The target is a bacterial GDP-mannose pyrophosphatase, with this sequence: MSVSINRRVPIHEGRVFRLFRENATLENGAAVDLDVIRHPGAAAMVPLINPDTVVMIHQYRHAVGGFLWEIPAGTLDPGETPLQCARRELTEETGFSAAAWRKMGEIIPLPGYSDERIHIFLATDLAPAQQDLDPDEILRVHWIPLDEALGMIRDGRIRDGKTICSLLMTERWFKSGGA

The site is a patch built mostly from strands, with nonpolar side chains alongside polar groups and exposed backbone.

We start from a helical minibinder of 63 residues: SKSLAEAFFEMAKKYVGLSDEELKELKEIYAENKKKGNKDLNKYAYQLVKGEITFEEFKKLNQ

The two are predicted to dock like this:
């Protein structure tokens, strides 16, 4: 059984995503109008200076009205693989490059109205490089002990979903022996 | 935990190009300023590793 798309009407083309109104016939035969965000995808990474220290950013997020503690992340450029994006965004946002990369997983942060997928990596063997923030990016880079960052999840200072998922994935990786 | 100071010293040793004397001096300055509770210490350490400030500037900022 399948879903069919009867119409797709462009509503808004943003800087990052596109908003559509889609009329679909669902598996139960219902015809519904759905507002759907189409997103090019994103990559995020947990950058470790050593097994005990994570590089994080404290970034202004206008949509939530303040600063959030986050791992670095960014939207895929046309033709970019997730790994290429993760490498580029790490350097641009933090001014560190990494020599070693591991895919940790993928999350779908907002499936109720967006097809955004966030590809999550672990990045190690960091080296200084050139930070290159966009004019509308307001963030500061911090080195945070991993156990402190995990505590910040528990006490609510870290609320960003991709960051929580990625830090917990990293903790689980080390508890399983880091293989 | 111990990881912030160790992370900084590992990166400084590898990338800042300090002599053994300068690295010893860096560790002493870091320890003294941590004891004083200098809130900007890790910001300056980050800037030093990134090449945004020199070791002489780092010392001046942490007087």
């Amino acid at each position: 059984m399948s879903v069919s798309i009867n119409r797709r009407v462009p509503i808004h083309e943003g800087r990052v995503f596109r908003l559509f109104r889609e009329n679909a016939t669902l598996e139960n035969g219902a015809a519904v109008d759905l507002d759907v965000i189409r997103h090019p995808g994103a990559a995020a990474m947990v950058p470790l200076i050593n097994p005990d220290t994570v590089v994080m950013i404290h970034q202004y997020r206008h949509a939530v009205g303040g600063f959030l503690w986050e791992i670095p992340a960014g939207t895929l450029d046309p033709g970019e693989t997730p790994l290429q994006c993760a490498r580029r965004e790490l350097t641009e946002e933090t001014g560190f490059s990494a020599a070693a990369w591991r895919k940790m997983g993928e999350i779908i942060p907002l499936p109720g109205y967006s097809d955004e997928r966030i590809h999550i990596f672990l990045a190690t063997d960091l080296a200084p490089a050139q930070q290159d923030l966009d004019p509308d990016e307001i963030l500061r880079v911090h080195w945070i002990p991993l156990d402190e960052a995990l505590g910040m999840i528990r006490d609510g200072r870290i609320r960003d979903g991709k960051t929580i998922c990625s830090l917990l994935m990293t903790e689980r990786w080390f508890k399983s022996g880091g293989a | 935990s111990k990881s912030l100071a160790e992370a900084f010293f590992e990166m400084a040793k590898k990338y800042v190009g300090l002599s053994d004397e300068e690295l010893k001096e860096l560790k002493e300055i870091y320890a003294e300023n941590k004891k004083k509770g200098n809130k900007d210490l890790n910001k300056y350490a980050y800037q030093l590793v990134k090449g945004e400030i020199t070791f002489e500037e780092f010392k001046k900022l942490n007087q």

Its first and third helices face the target around I49, F96, P128 and W143. Every structure and every shift in binding here comes from computation, not experiment. Each new design is compared with the working design, the best one so far.

Problem: Binder K50, in helix 3, lies against target G95 and F96. What does K50F do?

Solution: Predicted affinity rises, and this becomes the working design. F50 keeps those contacts and reaches target P128, probably because a ring suits this nonpolar patch better than a charged chain. Elsewhere, binder E10 gains a hydrogen bond to target N50, while binder L4 and Y46 lose touch with target P145 and F96, respectively.

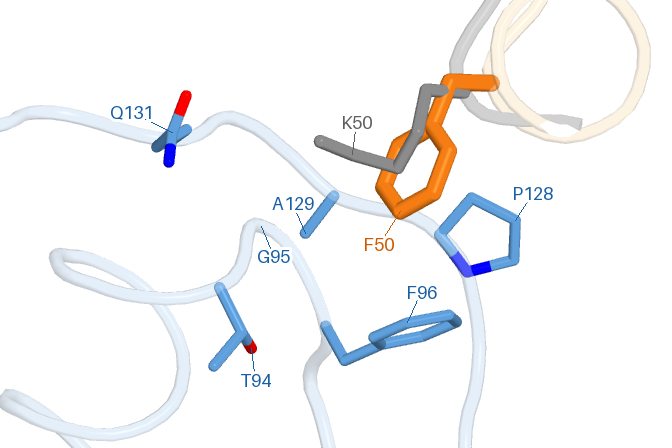
K50F near target G95, F96 and P128, with the old side chain gray, the new one orange and target residues blue. Here and below, any dashes link polar atoms that lie close in one sampled model; the text follows the consensus of the predictions, so the two can differ.

Problem: Binder L4, in helix 1, rests on target W143. How does L4Q fare?

Solution: It is a poorer predicted binder, so L4 stays. No reliable bound structure emerges, but a polar amide plausibly covers the tryptophan less well than leucine.

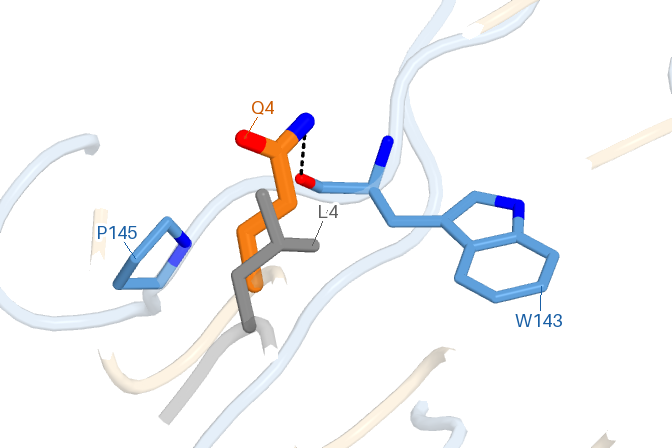
L4Q beside target W143 and P145.

Problem: Binder Y15, in helix 1, touches target A127 and P128 and hydrogen-bonds to the backbone of L126. What follows from Y15F?

Solution: Predicted binding is essentially unchanged, and the working design keeps Y15. Phenylalanine loses the hydrogen bond but still meets target A127 and P128, suggesting that the hydroxyl adds little.

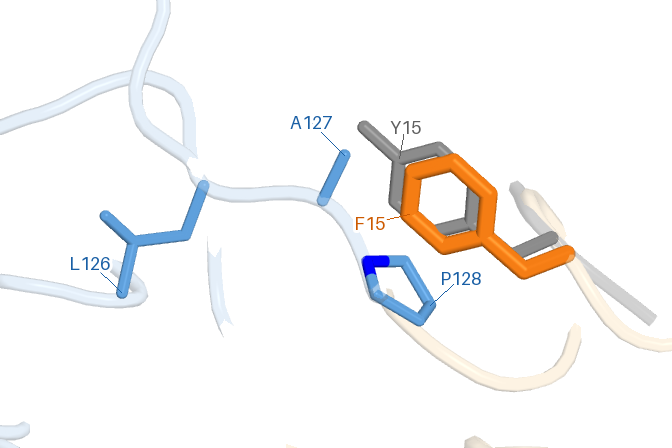
Y15F with target L126, A127 and P128.

Problem: Binder M11, in helix 1, sits among target I49, F96, P128 and W143. What happens with M11A?

Solution: Predicted affinity falls sharply, and M11 is retained. The model cannot place this design with confidence. Alanine probably leaves a gap where methionine bridges the nonpolar residues.

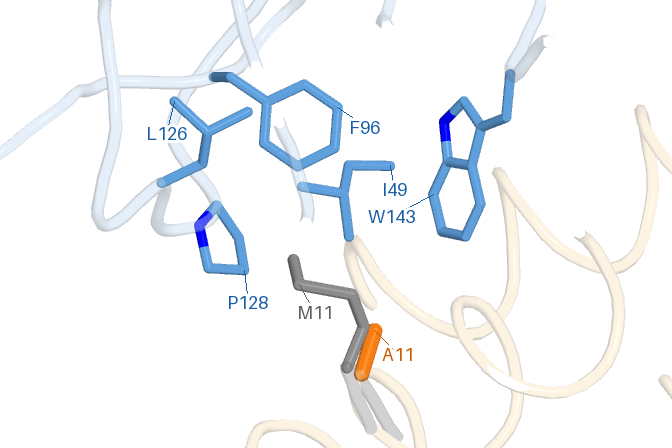
M11A amid target I49, F96, P128 and W143.

Problem: In helix 1, binder S3 grazes target T53, and binder A7 nestles against target I49 and T53. What do S3N and A7E do together?

Solution: Predicted binding is greatly reduced, and neither is kept. The bound arrangement is uncertain. Glutamate may be too large and charged for alanine's place, though this pair cannot separate the two effects.

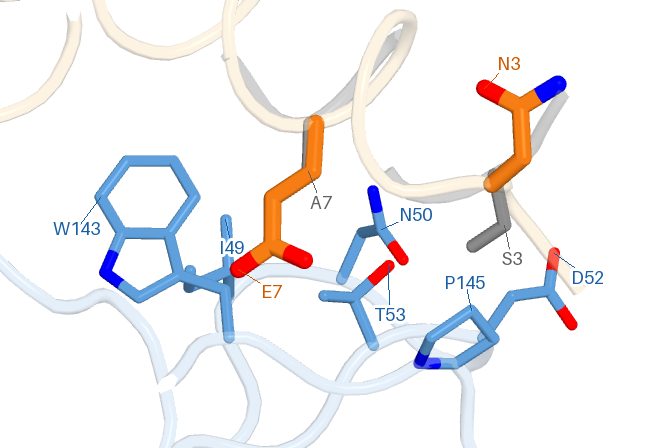
S3N and A7E, laid onto the earlier design's pose, near target I49, D52 and T53.

Problem: Binder L4 leans on target W143. What about L4M, which keeps the side chain nonpolar?

Solution: This design is less likely to bind, by the model, and is set aside. It has no dependable pose. Since glutamine also loses ground, leucine's branched shape may matter along with its nonpolar character.

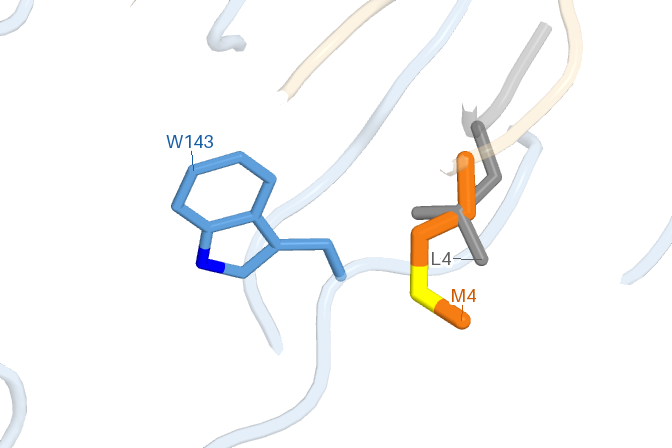
L4M next to target W143.

Problem: Binder A7 contacts target I49 and T53. What is the effect of A7D alone?

Solution: Predicted affinity drops steeply, so A7 remains. No convincing complex forms in the model. A likely cause is the cost of pressing a carboxylate, stripped of water, against isoleucine in a tight space.

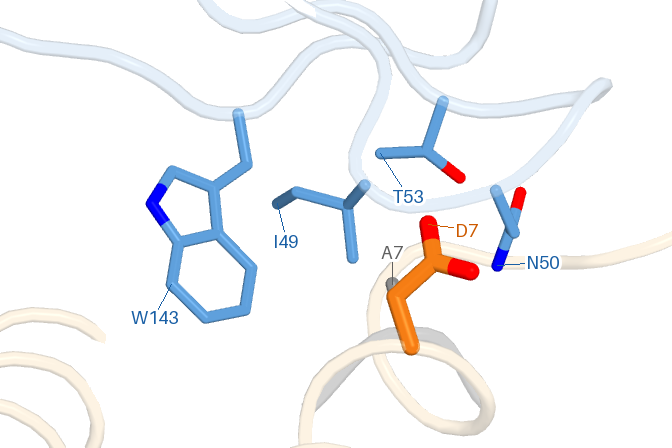
A7D, laid onto the earlier design's pose, by target I49, N50 and T53.

Problem: Binder S3 only brushes target T53. Does S3A make a difference?

Solution: Predicted binding stays about level, and S3 is kept. Alanine touches target P145 and hydrogen-bonds to target T53 through its own backbone, so the serine hydroxyl appears dispensable.

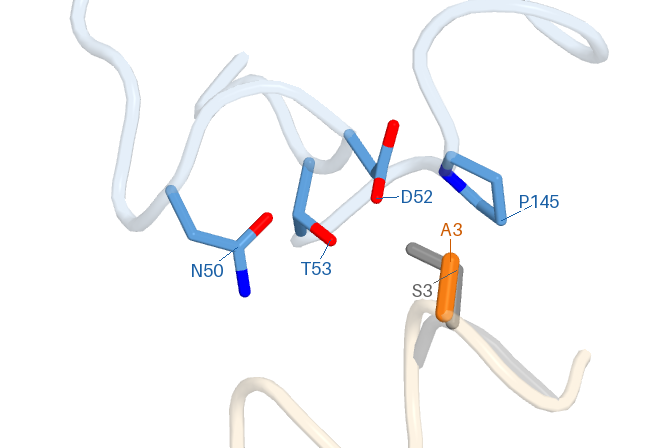
S3A near target D52, T53 and P145.

Problem: Binder F8, in helix 1, makes only glancing contact with target W143. How does F8L turn out?

Solution: Predicted binding is reduced, and the substitution is dropped. The model finds no clear placement, and so faint a contact does not explain the loss.

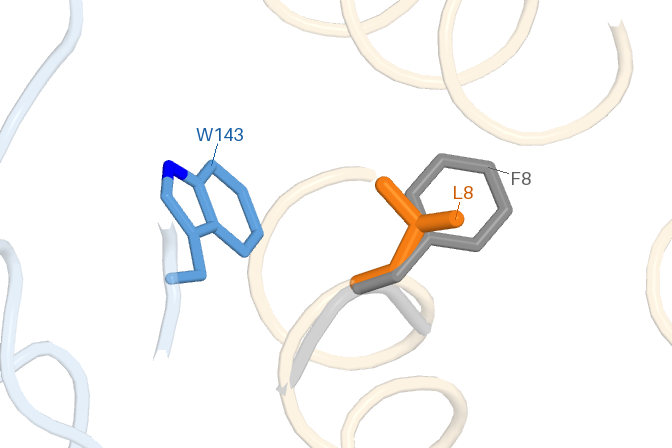
F8L beside target W143.

Problem: F8M puts a flexible chain at that same marginal contact with target W143. What does it do?

Solution: Predicted affinity falls, leaving F8 in place. Again the pose is unresolved. With both leucine and methionine falling short, the ring may help support the binder's own fold.

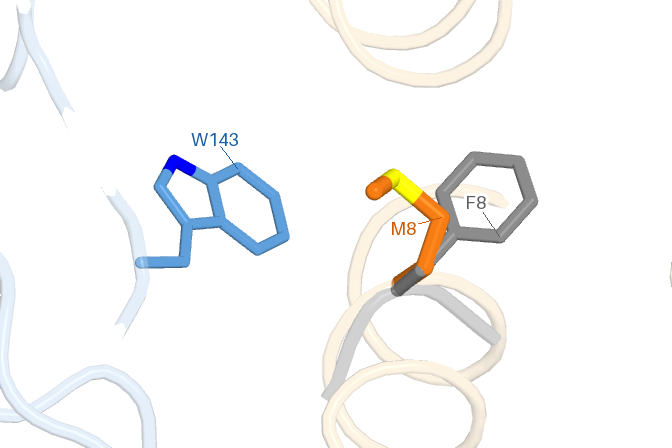
F8M beside target W143.

Problem: Binder Y15 meets target A127, P128 and the L126 backbone. Binder Y46, in helix 3, lies on target W143 and hydrogen-bonds to its backbone. What comes of Y15M with Y46L?

Solution: The pair gives a poorer predicted binder and is not carried forward. No trustworthy structure shows why. Both rings and their hydroxyls go at once, so either substitution could be responsible.

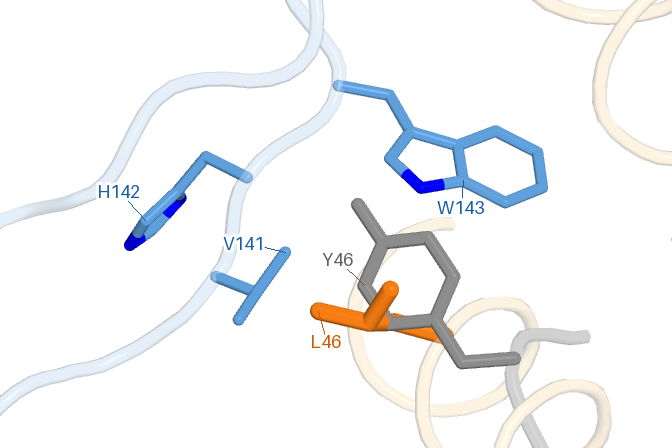
Y46L near target V141, H142 and W143.

Problem: Binder K34, in helix 2, and A45, in helix 3, make no lasting contact with the target. What do K34A and A45S do?

Solution: Predicted binding is improved, and both join the working design. Neither new residue touches the target steadily, so contacts offer no explanation. An effect on the binder's own helices is possible, and neither substitution can be credited alone.

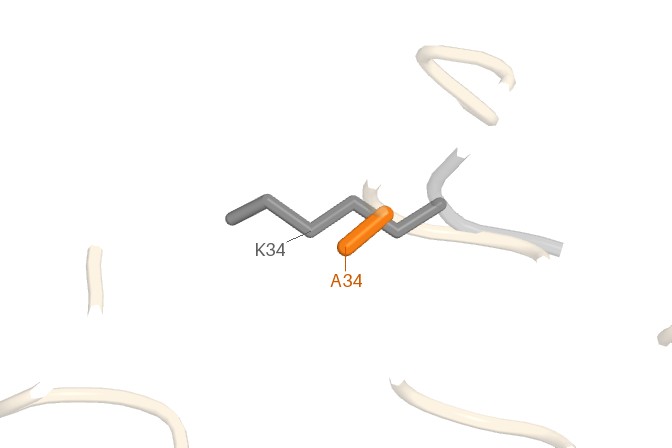
K34A, with no target residue close enough to be drawn.

Problem: Binder Y46 still rests on target W143 and hydrogen-bonds to its backbone. Where does Y46Q lead?

Solution: Predicted affinity rises, and Q46 enters the working design. Glutamine stays against target W143 without the hydrogen bond, so neither that bond nor the ring seems necessary. A slimmer side chain may let the helices settle more comfortably, though the contacts leave the cause open.

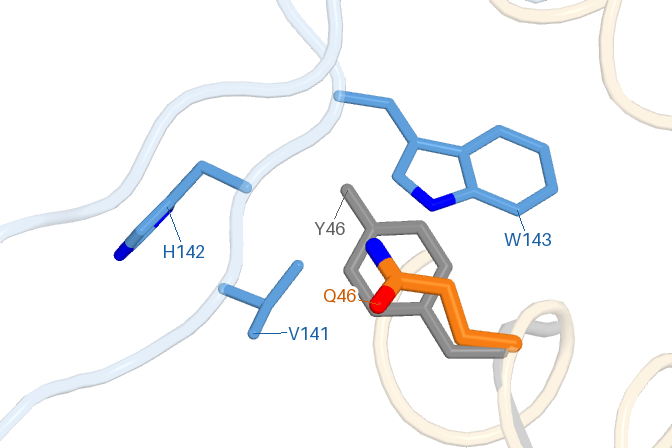
Y46Q near target V141, H142 and W143.

Problem: Binder L4 now touches target W143, I144 and P145, while binder A7 touches target I49, T53 and W143. How do L4F and A7M fare together?

Solution: The design is far less likely to bind, by the model, and both are discarded. It has no well-defined pose. Added bulk may hold helix 1 off the surface, though either position could be at fault.

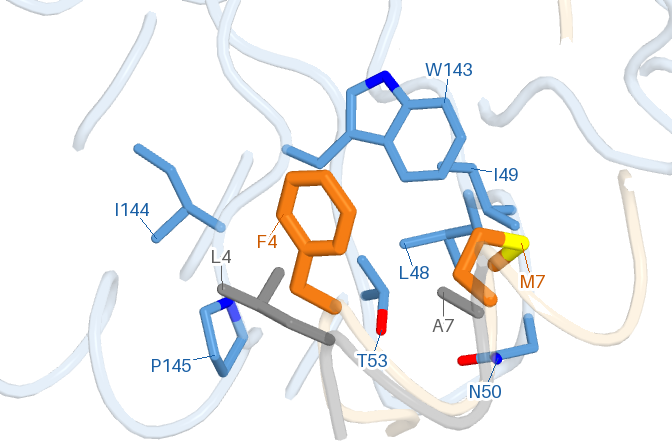
L4F and A7M, laid onto the earlier design's pose, by target I49, T53, W143 and P145.

Problem: Binder Y15 contacts target A127, P128 and the L126 backbone, and binder F50 covers target G95, F96 and P128. What happens with Y15H and F50L?

Solution: Predicted binding is reduced, so the working design stands. Both new residues keep the same packing partners, but the hydrogen bond to target L126 disappears. Binder Q46 and V49 gain contacts with target V141 and F96, respectively. The smaller side chains may cover the patch less fully, but their effects cannot be separated.

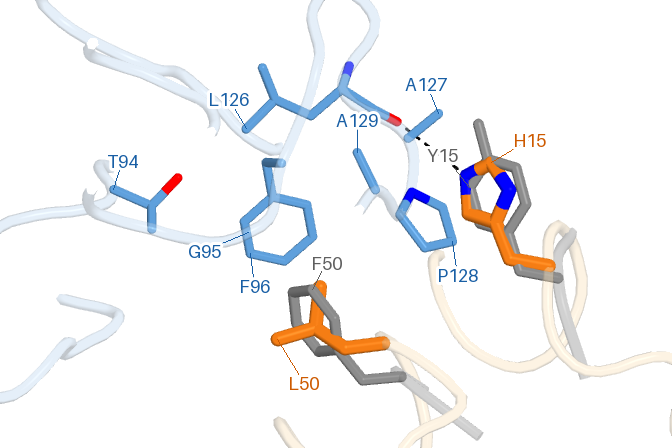
Y15H and F50L with target G95, F96, L126, A127 and P128.

Problem: Binder F50 sits on target G95, F96 and P128. What does F50W bring?

Solution: Predicted affinity falls a long way, and F50 stays. Yet tryptophan keeps those contacts, reaches target W143 and hydrogen-bonds to the backbones of target G95 and A129, while binder M11 regains target P128. These gains do not explain the result; perhaps the larger ring fits only with strain.

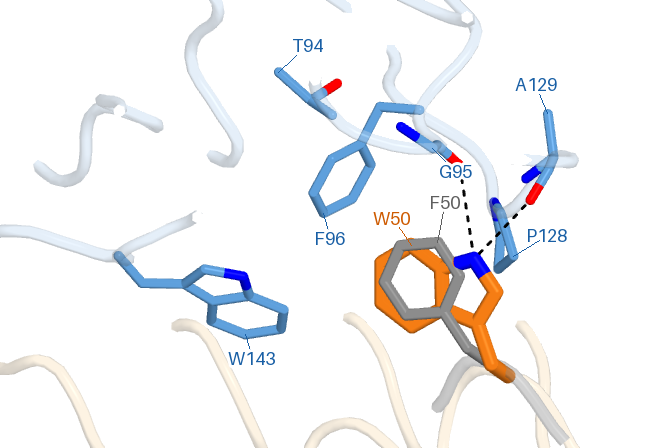
F50W among target G95, F96, P128, A129 and W143.

The best design carries K50F, K34A, A45S and Y46Q, and is a far better predicted binder than the start: SKSLAEAFFEMAKKYVGLSDEELKELKEIYAENAKKGNKDLNKYSQQLVFGEITFEEFKKLNQ

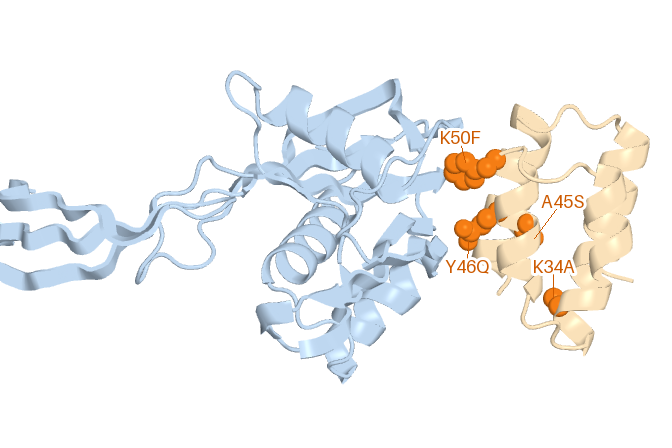
The whole final complex, with the target pale blue, the binder pale orange and side chains that differ from the start as orange spheres.

What does this target want from a binder? The predictions favor closely fitted nonpolar side chains. On helix 1, these are a leucine at position 4 against target W143, I144 and P145, a small alanine at 7 against target I49 and T53, and a long methionine at 11 spanning target I49, F96 and W143. Phenylalanine is preferred at 8 despite its scant contact, and either tyrosine or phenylalanine serves at 15, over target A127 and P128. On helix 3, the model favors phenylalanine at 50 on target G95, F96 and P128, and glutamine over tyrosine at 46 beside target W143.

Polar contacts seem more negotiable: binder E10 hydrogen-bonds to target N50 but is untested, and the hydroxyls at binder positions 3 and 15 can each go with little predicted change. The predictions argue against negative charge at 7, shortening 11 to alanine, replacing leucine at 4, enlarging 4 and 7 together, and tryptophan at 50, even though it adds contacts.